Researcher: The binder covers a patch of strands and proline-bearing loops on a DUF4265 domain-containing protein from Anaeromyxobacter, whose sequence here may be just one domain.

Target: MTVELEAAEGLVRVRVPLDRSPGEPGPAEDWIWAEPLGSGRFRVESCPFFAYGVSRDDVVSAAGAEGEESPRLEHVVEKGGHRTLRLALGPGAELGARPVQGLLERLLEVGCTHELLRPKIVAIDVPPEADLALVAELLQERAREGTLLWEWADPMPC

Starting minibinder, 63 residues: SEEEFIEELDKYKEYIENGETMSEVEKRMEREFGVDVANPEKMSGEYYLLYVIAYVFWRINNR

Structure prediction before any mutation:
């Protein structure tokens, strides 16, 4: 299941300002696809690649800024029960290689879909019914081998 | 080329694994590619992609 199909139907881009101090490294913003709910509210329909604390199915408020095509996220209004985790492939690890593809297939079997920031970053949606201990163990197996680093982006104990 | 980009990414990940801070990574990018790290959103798409992927790796590596 790819996010591209859902992003194309009735979804809008929402800009996510990243909470960083002046002079801190990193991008200034992220973005997500979201379904408009009216009254400045949006349901998140994709996983962010840089932001923390925002997951698919959350309801967020966002407002337009003059001269900008996309509204900016103000805050999460209601959590939707999904979690987000993020992995970064280590040196020599390839997204298309069997160890990584096998991991993604196993995650899908337990209900976790993913989105790619090619060639090295994967954002993973973890639905509320997923077996969290199994998800963490699948990632830890690959991490112990040096294949990837991973983290909870929308919080879970590691 | 895509292969050259992946090789460059892997070098940056190794620098981070060997203890480089993100400030040191940024200075290396300025030196090697002539990019303006104070304004990363103004980088060309390939350099911006290198920057944000290195940043995500660094952030996870240093949690």
């Amino acid at each position: 299941m790819t996010v591209e199909l859902e992003a194309a139907e009735g979804l809008v881009r929402v800009r996510v300002p990243l909470d960083r101090s002046p002079g801190e490294p990193g991008p200034a913003e992220d973005w997500i696809w979201a379904e408009p709910l009216g009254s400045g509210r949006f349901r998140v329909e994709s996983c962010p690649f840089f932001a923390y604390g925002v997951s698919r199915d959350d309801v967020v408020s966002a407002a337009g800024a003059e001269g900008e095509e996309s509204p900016r996220l103000e805050h999460v209004v209601e959590k939707g029960g999904h979690r987000t985790l993020r992995l970064a492939l280590g040196p020599g690890a390839e997204l298309g290689a069997r160890p990584v593809q096998g991991l993604l297939e196993r995650l899908l079997e337990v209900g976790c879909t993913h989105e790619l920031l090619r060639p090295k970053i994967v954002a993973i949606d973890v639905p509320p019914e997923a077996d969290l201990a199994l998800v963490a163990e699948l990632l830890q197996e690959r991490a112990r081998e040096g294949t990837l680093l991973w983290e909870w982006a929308d919080p879970m104990p590691c | 080329s895509e292969e050259e980009f992946i090789e460059e990414l892997d070098k940056y990940k190794e620098y981070i694994e060997n203890g480089e801070t993100m400030s040191e990574v940024e200075k290396r990018m300025e030196r090697e590619f002539g990019v303006d790290v104070a304004n990363p959103e103004k980088m060309s798409g390939e350099y911006y992609l290198l920057y944000v992927i290195a940043y995500v790796f660094w952030r996870i590596n240093n949690r």

How do they meet?

Modeller: Binder helix 3 lies across the strands and the target's Pro25 to Pro27 loop, while helix 1 covers target Pro91 and Pro119. These structures and all binding effects, however plausible, are computed rather than measured.

Researcher: Binder Ile53, in helix 3, rests against target Leu117 and Ile121. Does I53A make the binder stickier?

Modeller: No, it is predicted to be far less sticky. Alanine only grazes target Ile121, probably leaving a gap in the hydrophobic packing. The starting sequence remains the working design.

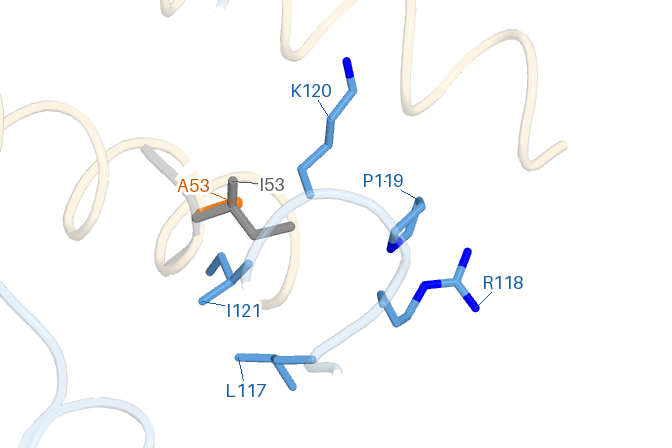
I53A beside target Leu117 to Ile121, with the old side chain gray, the new one orange and target residues blue. Only one of the repeated predictions is pictured each time, with dashes for its possible hydrogen bonds; the text goes by what most predictions agree on, which may be fewer bonds.

Researcher: In binder helix 3, Tyr55 touches target Pro25 to Pro27, Phe57 touches target Ala88 and Leu149, and Ile60 touches target Leu149 to Glu151. Does Y55W/F57Y/I60M compromise recognition?

Modeller: No, predicted recognition improves, and this becomes the working design. Trp55 keeps the loop contacts, adding target Phe50 and a hydrogen bond to Pro25's backbone. Tyr57 bonds to the target's Leu89 backbone, and Met60 reaches target Arg86 and Ala88. A broader ring, an added hydroxyl and a flexible chain may each fit better, but none can be credited alone.

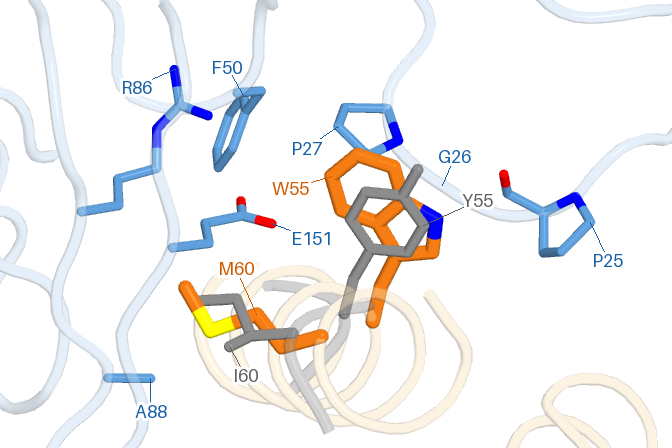
Y55W and I60M with target Pro25 to Pro27, Phe50, Arg86, Ala88 and Glu151.

Researcher: Binder Glu14, in helix 1, now has no stable target contact. I'd welcome your opinion on whether E14I pushes affinity up or down.

Modeller: Down, in the prediction, so Glu14 stays. Isoleucine gains contact with target Pro91 while binder Tyr57 loses target Lys120, but the contacts don't clearly explain the decline.

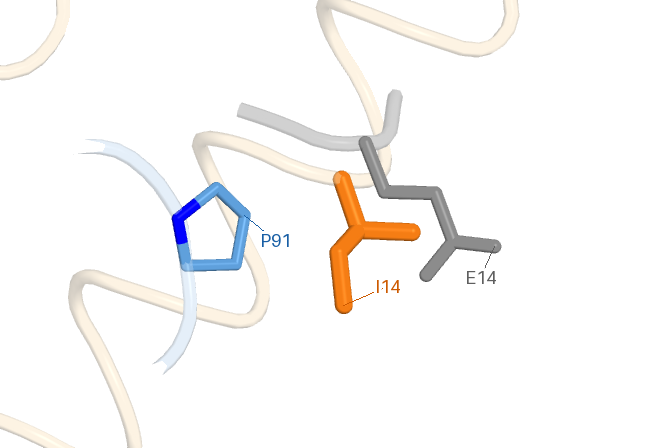
E14I beside target Pro91.

Researcher: Binder Met22, in helix 2, leans on target Pro25. Is M22F an improvement over the working design?

Modeller: No, it is predicted to be on par, and isn't kept. Phenylalanine meets the same proline, suggesting either hydrophobic side chain suffices.

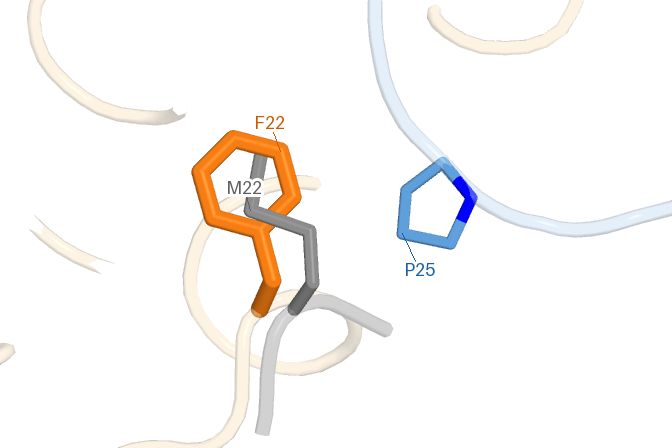
M22F beside target Pro25.

Researcher: Binder Phe5, in helix 1, sits against target Pro119. Is the F5L candidate a stronger binder?

Modeller: Yes, it is predicted to be stronger, and the change is kept. Leucine still meets that proline, and binder Glu2 now touches it too, while forming a salt bridge with target Arg118. Removing the bulky ring may let this end of the helix settle.

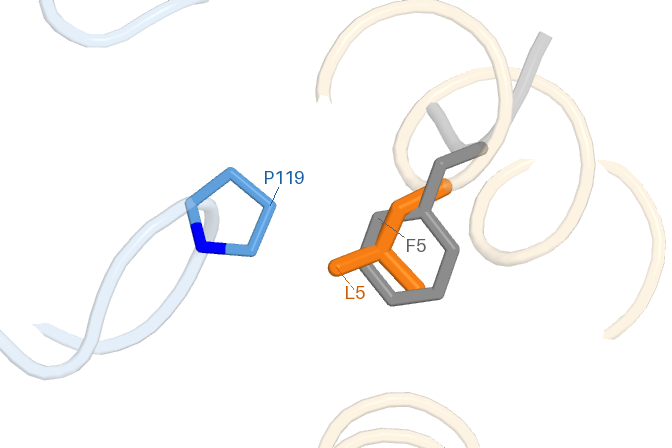
F5L beside target Pro119.

Researcher: Its neighbor, binder Ile6, also touches target Pro119. Does I6T make the binder stickier?

Modeller: No, it is about equally sticky as modelled, so Ile6 stays. Threonine only brushes target Pro119 and Lys120, so close packing from this position seems dispensable.

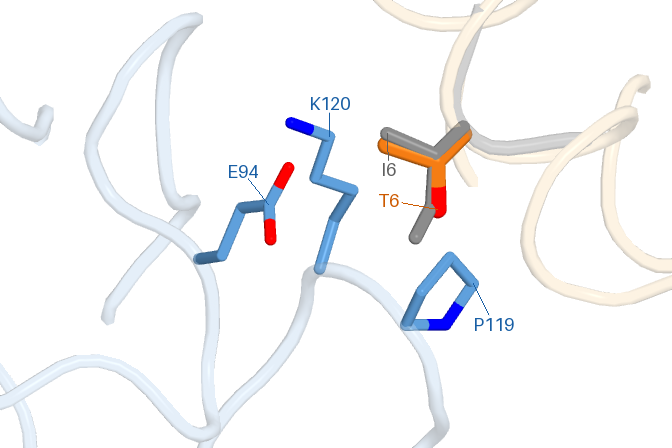
I6T with target Glu94, Pro119 and Lys120.

Researcher: Binder Glu17, in helix 1, has no firm contact, Trp55 holds the target's Pro25 loop and Phe50, and binder Met60 spans target Arg86, Ala88, Leu149 and Glu151. Does E17L/W55Y/M60I compromise recognition?

Modeller: Yes, predicted recognition suffers badly, and the candidate is dropped. Leu17 reaches target Pro91, but Tyr55 loses target Phe50 and the backbone hydrogen bond, and Ile60 loses target Arg86 and Ala88. Undoing the two earlier changes plausibly hurts, though the leucine may share the blame.

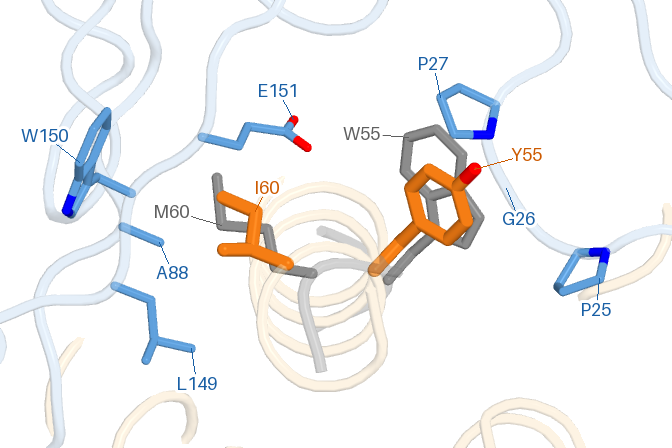
W55Y and M60I with target Pro25 to Pro27, Ala88 and Leu149 to Glu151.

Researcher: The binder's terminal Arg63 lies against target Tyr52, hydrogen-bonds to it and forms a salt bridge with target Glu151. Does R63Q push affinity up or down?

Modeller: Neither direction, the prediction suggests, so Arg63 stays. Glutamine hydrogen-bonds to both partners, which may make up for the lost charge pair.

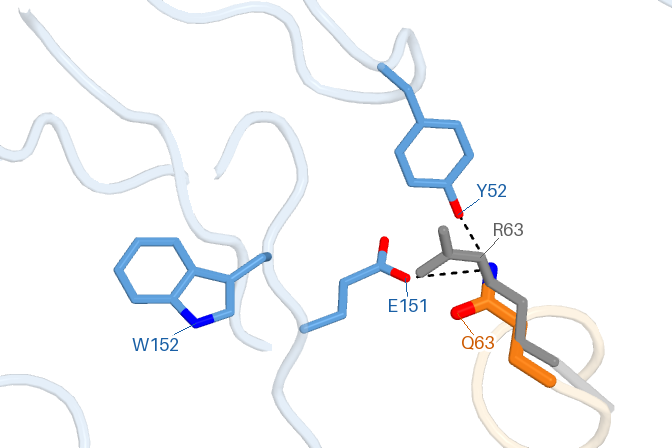
R63Q with target Tyr52, Glu151 and Trp152.

Researcher: Binder Glu26, in helix 2, skims target Pro25 and Gly26. Binder Tyr57 meets target Ala88 and bonds to Leu89's backbone, and binder Arg63 holds the partners just described. Is E26I/Y57H/R63M an improvement?

Modeller: No, it is a large predicted step backward, and is discarded. No reliable bound arrangement emerges, so contacts can't explain it. A smaller, more polar ring at position 57 might pack poorly, but any of the three changes could contribute.

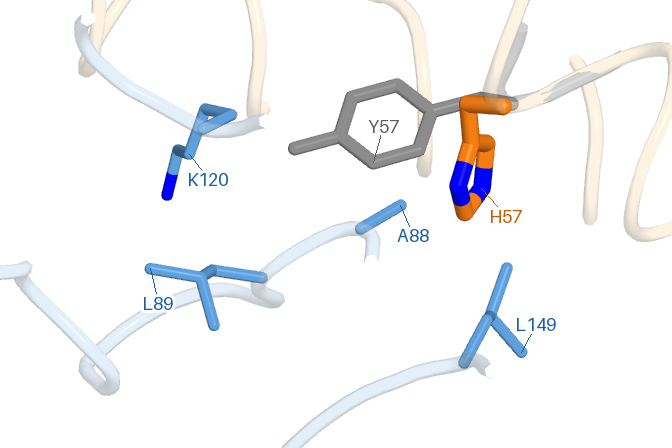
Y57H laid onto the earlier design's pose, with target Ala88, Leu89, Lys120 and Leu149.

Researcher: Binder Lys13, in helix 1, touches target Gly90, Pro91 and Leu149. Is the K13F candidate a stronger binder?

Modeller: Yes, computed binding is stronger, and Phe13 joins the working design. It covers target Gly90, Pro91 and Lys120, and binder Glu14 and Glu17 regain that proline, although binder Tyr57 loses its backbone hydrogen bond. The gain could come from the ring's packing or from removing a positive charge in the neighborhood of target Lys120.

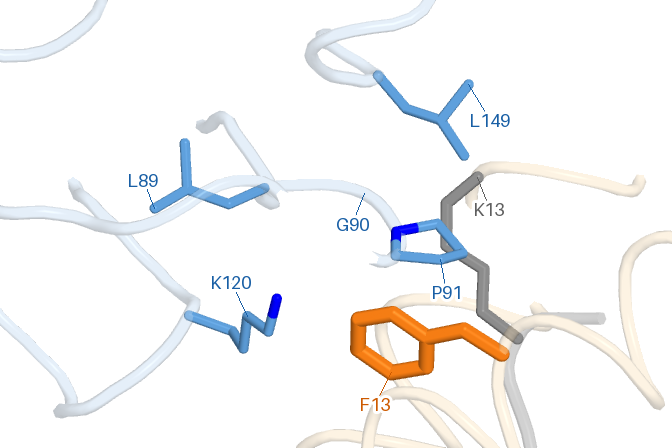
K13F with target Leu89 to Pro91, Lys120 and Leu149.

Researcher: Binder Tyr51, in helix 3, lies over target Gly26 and hydrogen-bonds to its backbone. Does Y51P make the binder stickier?

Modeller: No, it is expected to be much less sticky, so Tyr51 stays. Proline makes no lasting contact, the binder shifts, and its Glu41 and Leu49 lose their target partners. Proline lacks both the hydroxyl and a backbone amide hydrogen, so it probably removes an anchor and may also distort the helix.

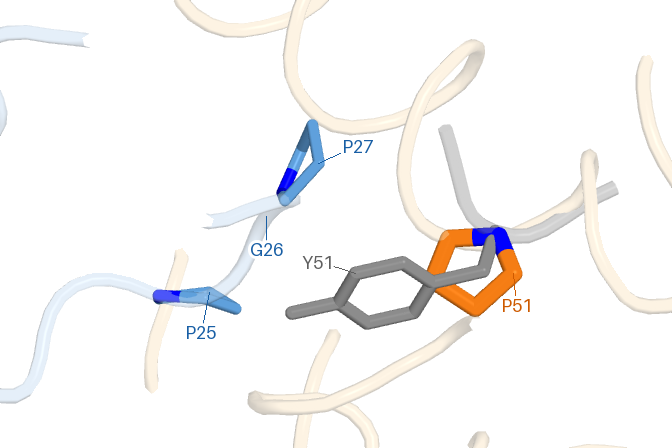
Y51P with target Pro25, Gly26 and Pro27.

Researcher: Binder Ile53 now nestles among target Leu117, Lys120 and Ile121. Does I53W compromise recognition?

Modeller: Yes, severely in the prediction, and it isn't kept. Tryptophan adds target Phe50, Pro119 and a hydrogen bond to Arg118's backbone, but binder Leu49 loses target Leu117. Despite touching more, the ring is probably too bulky for this space.

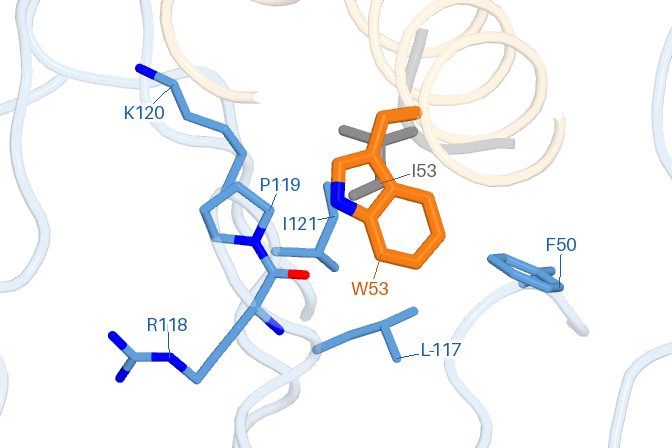
I53W with target Phe50 and Leu117 to Ile121.

Researcher: Starting from that same isoleucine and its contacts, would you expect I53Q to push affinity up or down?

Modeller: Neither direction, as modelled, so Ile53 stays. Glutamine keeps target Leu117 and Ile121 and hydrogen-bonds to the backbone of target Arg118 and Lys120. Taken with alanine and tryptophan, this suggests that medium size matters most, and that a polar group is tolerated when it finds partners.

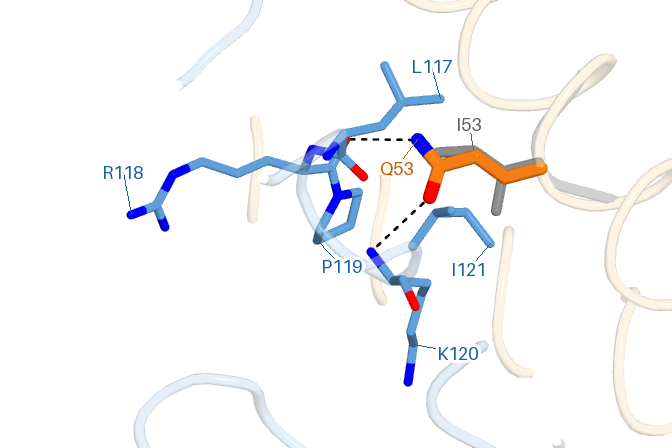
I53Q with target Leu117 to Ile121.

Researcher: In the current working design, binder Arg63 only grazes target Glu151. Is R63Q an improvement in this setting?

Modeller: No, predicted binding is again on par, and arginine remains. Glutamine hydrogen-bonds to target Glu151, but a bond at a presumably exposed chain end competes with water and may be worth little.

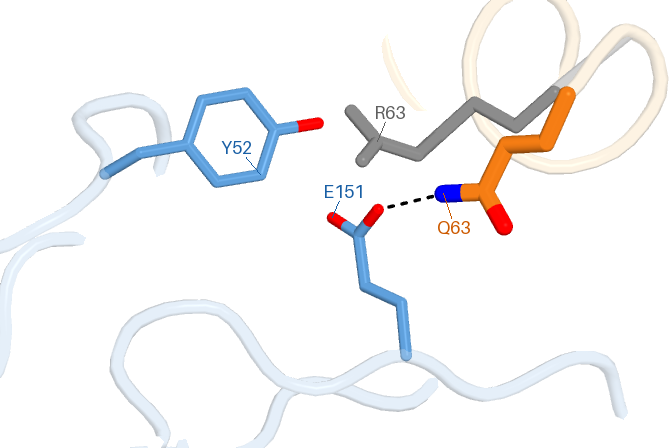
R63Q with target Tyr52 and Glu151.

Researcher: Binder Asn39 sits in a loop without a consistent target contact. Is the N39K candidate a stronger binder?

Modeller: No, it is predicted to bind about as well, and isn't carried forward. Lysine finds no partner either, probably because it is too far from the target.

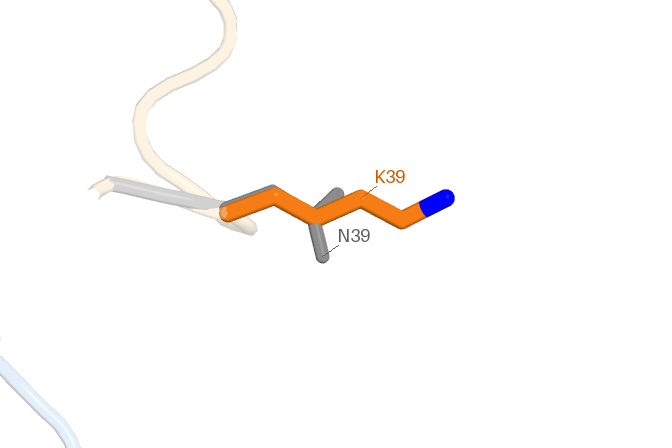
N39K, with no target residue close enough to draw.

Researcher: Binder Met60 now lies across target Leu87, Ala88 and Leu149 to Glu151. Does M60H make the binder stickier?

Modeller: No, it is modelled as less sticky, so Met60 stays. Histidine hydrogen-bonds to target Glu151 and touches Arg86, but gives up target Ala88 and Trp150. A rigid polar ring probably follows these strands less well than a flexible hydrophobic chain.

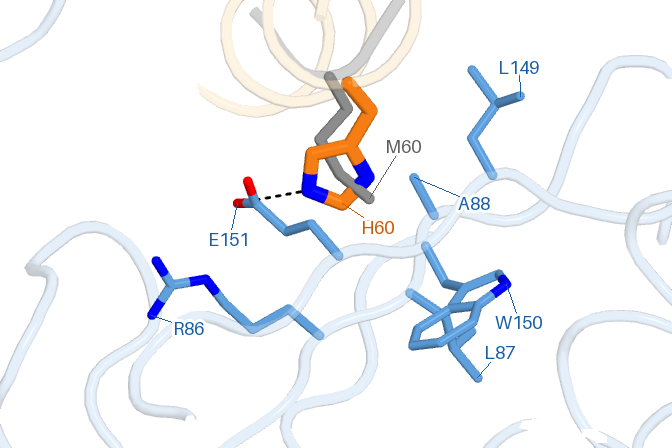
M60H with target Arg86 to Ala88 and Leu149 to Glu151.

Researcher: Binder Phe13 covers target Gly90, Pro91 and Lys120. Does F13N compromise recognition?

Modeller: No, predicted recognition is essentially unaffected, though Phe13 is retained. Asparagine touches only target Pro91. Since a small neutral residue does about as well, the earlier gain may owe more to losing lysine than to adding a ring.

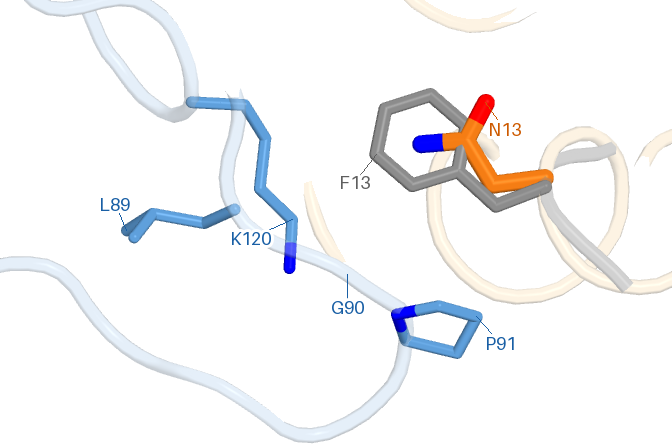
F13N with target Leu89 to Pro91 and Lys120.

Researcher: Binder Leu5 rests on target Pro119. In your view, does L5Q move affinity up or down?

Modeller: Computed affinity hardly moves, and Leu5 stays. Glutamine makes only glancing contact with the proline, which supports the idea that shedding phenylalanine's bulk matters more than leucine's own packing.

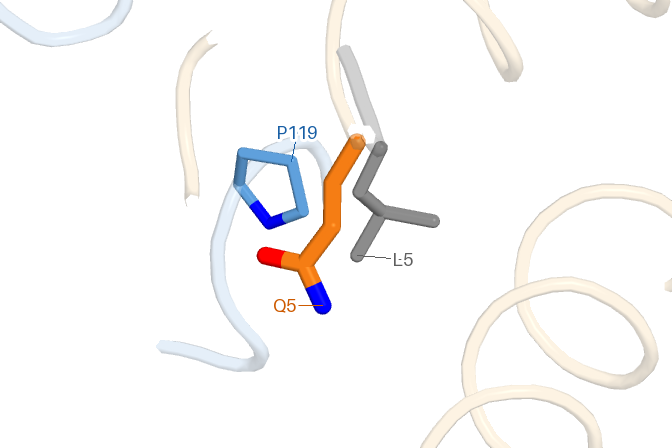
L5Q beside target Pro119.

Researcher: Binder Leu49, in helix 3, contacts target Leu117. Is L49V an improvement over the working design?

Modeller: No, it is predicted to be level with it, and isn't adopted. The shorter valine loses target Leu117 and just brushes Arg118, so that contact appears to contribute little.

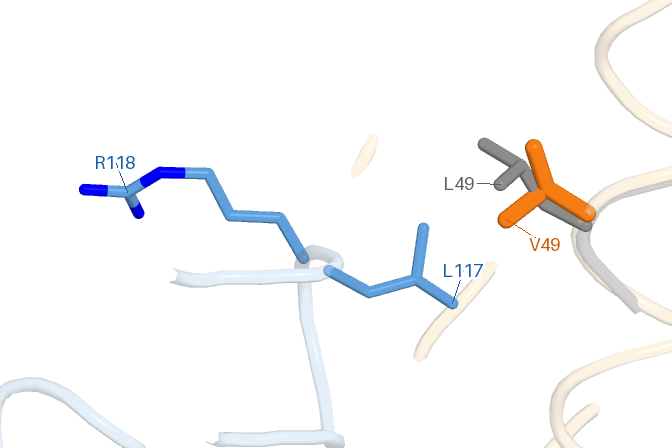
L49V with target Leu117 and Arg118.

Researcher: Which design comes out best overall?

Modeller: The one carrying F5L/K13F/Y55W/F57Y/I60M. It is predicted to bind far better than the start, with a confidently modelled interface.

Final design: SEEELIEELDKYFEYIENGETMSEVEKRMEREFGVDVANPEKMSGEYYLLYVIAWVYWRMNNR

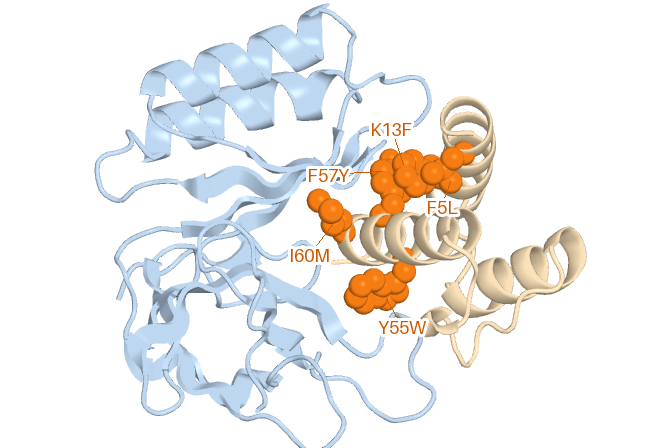
The final complex, with the target pale blue, the binder pale orange and side chains that differ from the start as orange spheres.

Researcher: What does this target want from a binder?

Modeller: The predictions favor an interface carried by binder helix 3. Position 53 needs a medium-sized side chain, isoleucine or glutamine, against target Leu117 and Ile121. Along the target's Pro25 loop, they favor aromatics that also hydrogen-bond to backbone, as binder Tyr51 and Trp55 do. Over the strands around target Ala88 and Leu149, they favor binder Tyr57 and a flexible, hydrophobic Met60, although the gains at 55, 57 and 60 are seen only together.

In binder helix 1, they favor something slimmer than phenylalanine at 5, facing target Pro119, and a neutral residue at 13, facing target Pro91. Binder positions 6, 22, 39, 49 and 63 tolerate the single changes tried. The predictions disfavor a tiny or very bulky residue at 53, proline at 51, histidine at 60 and isoleucine at 14. Added contacts or hydrogen bonds alone do not ensure better predicted binding.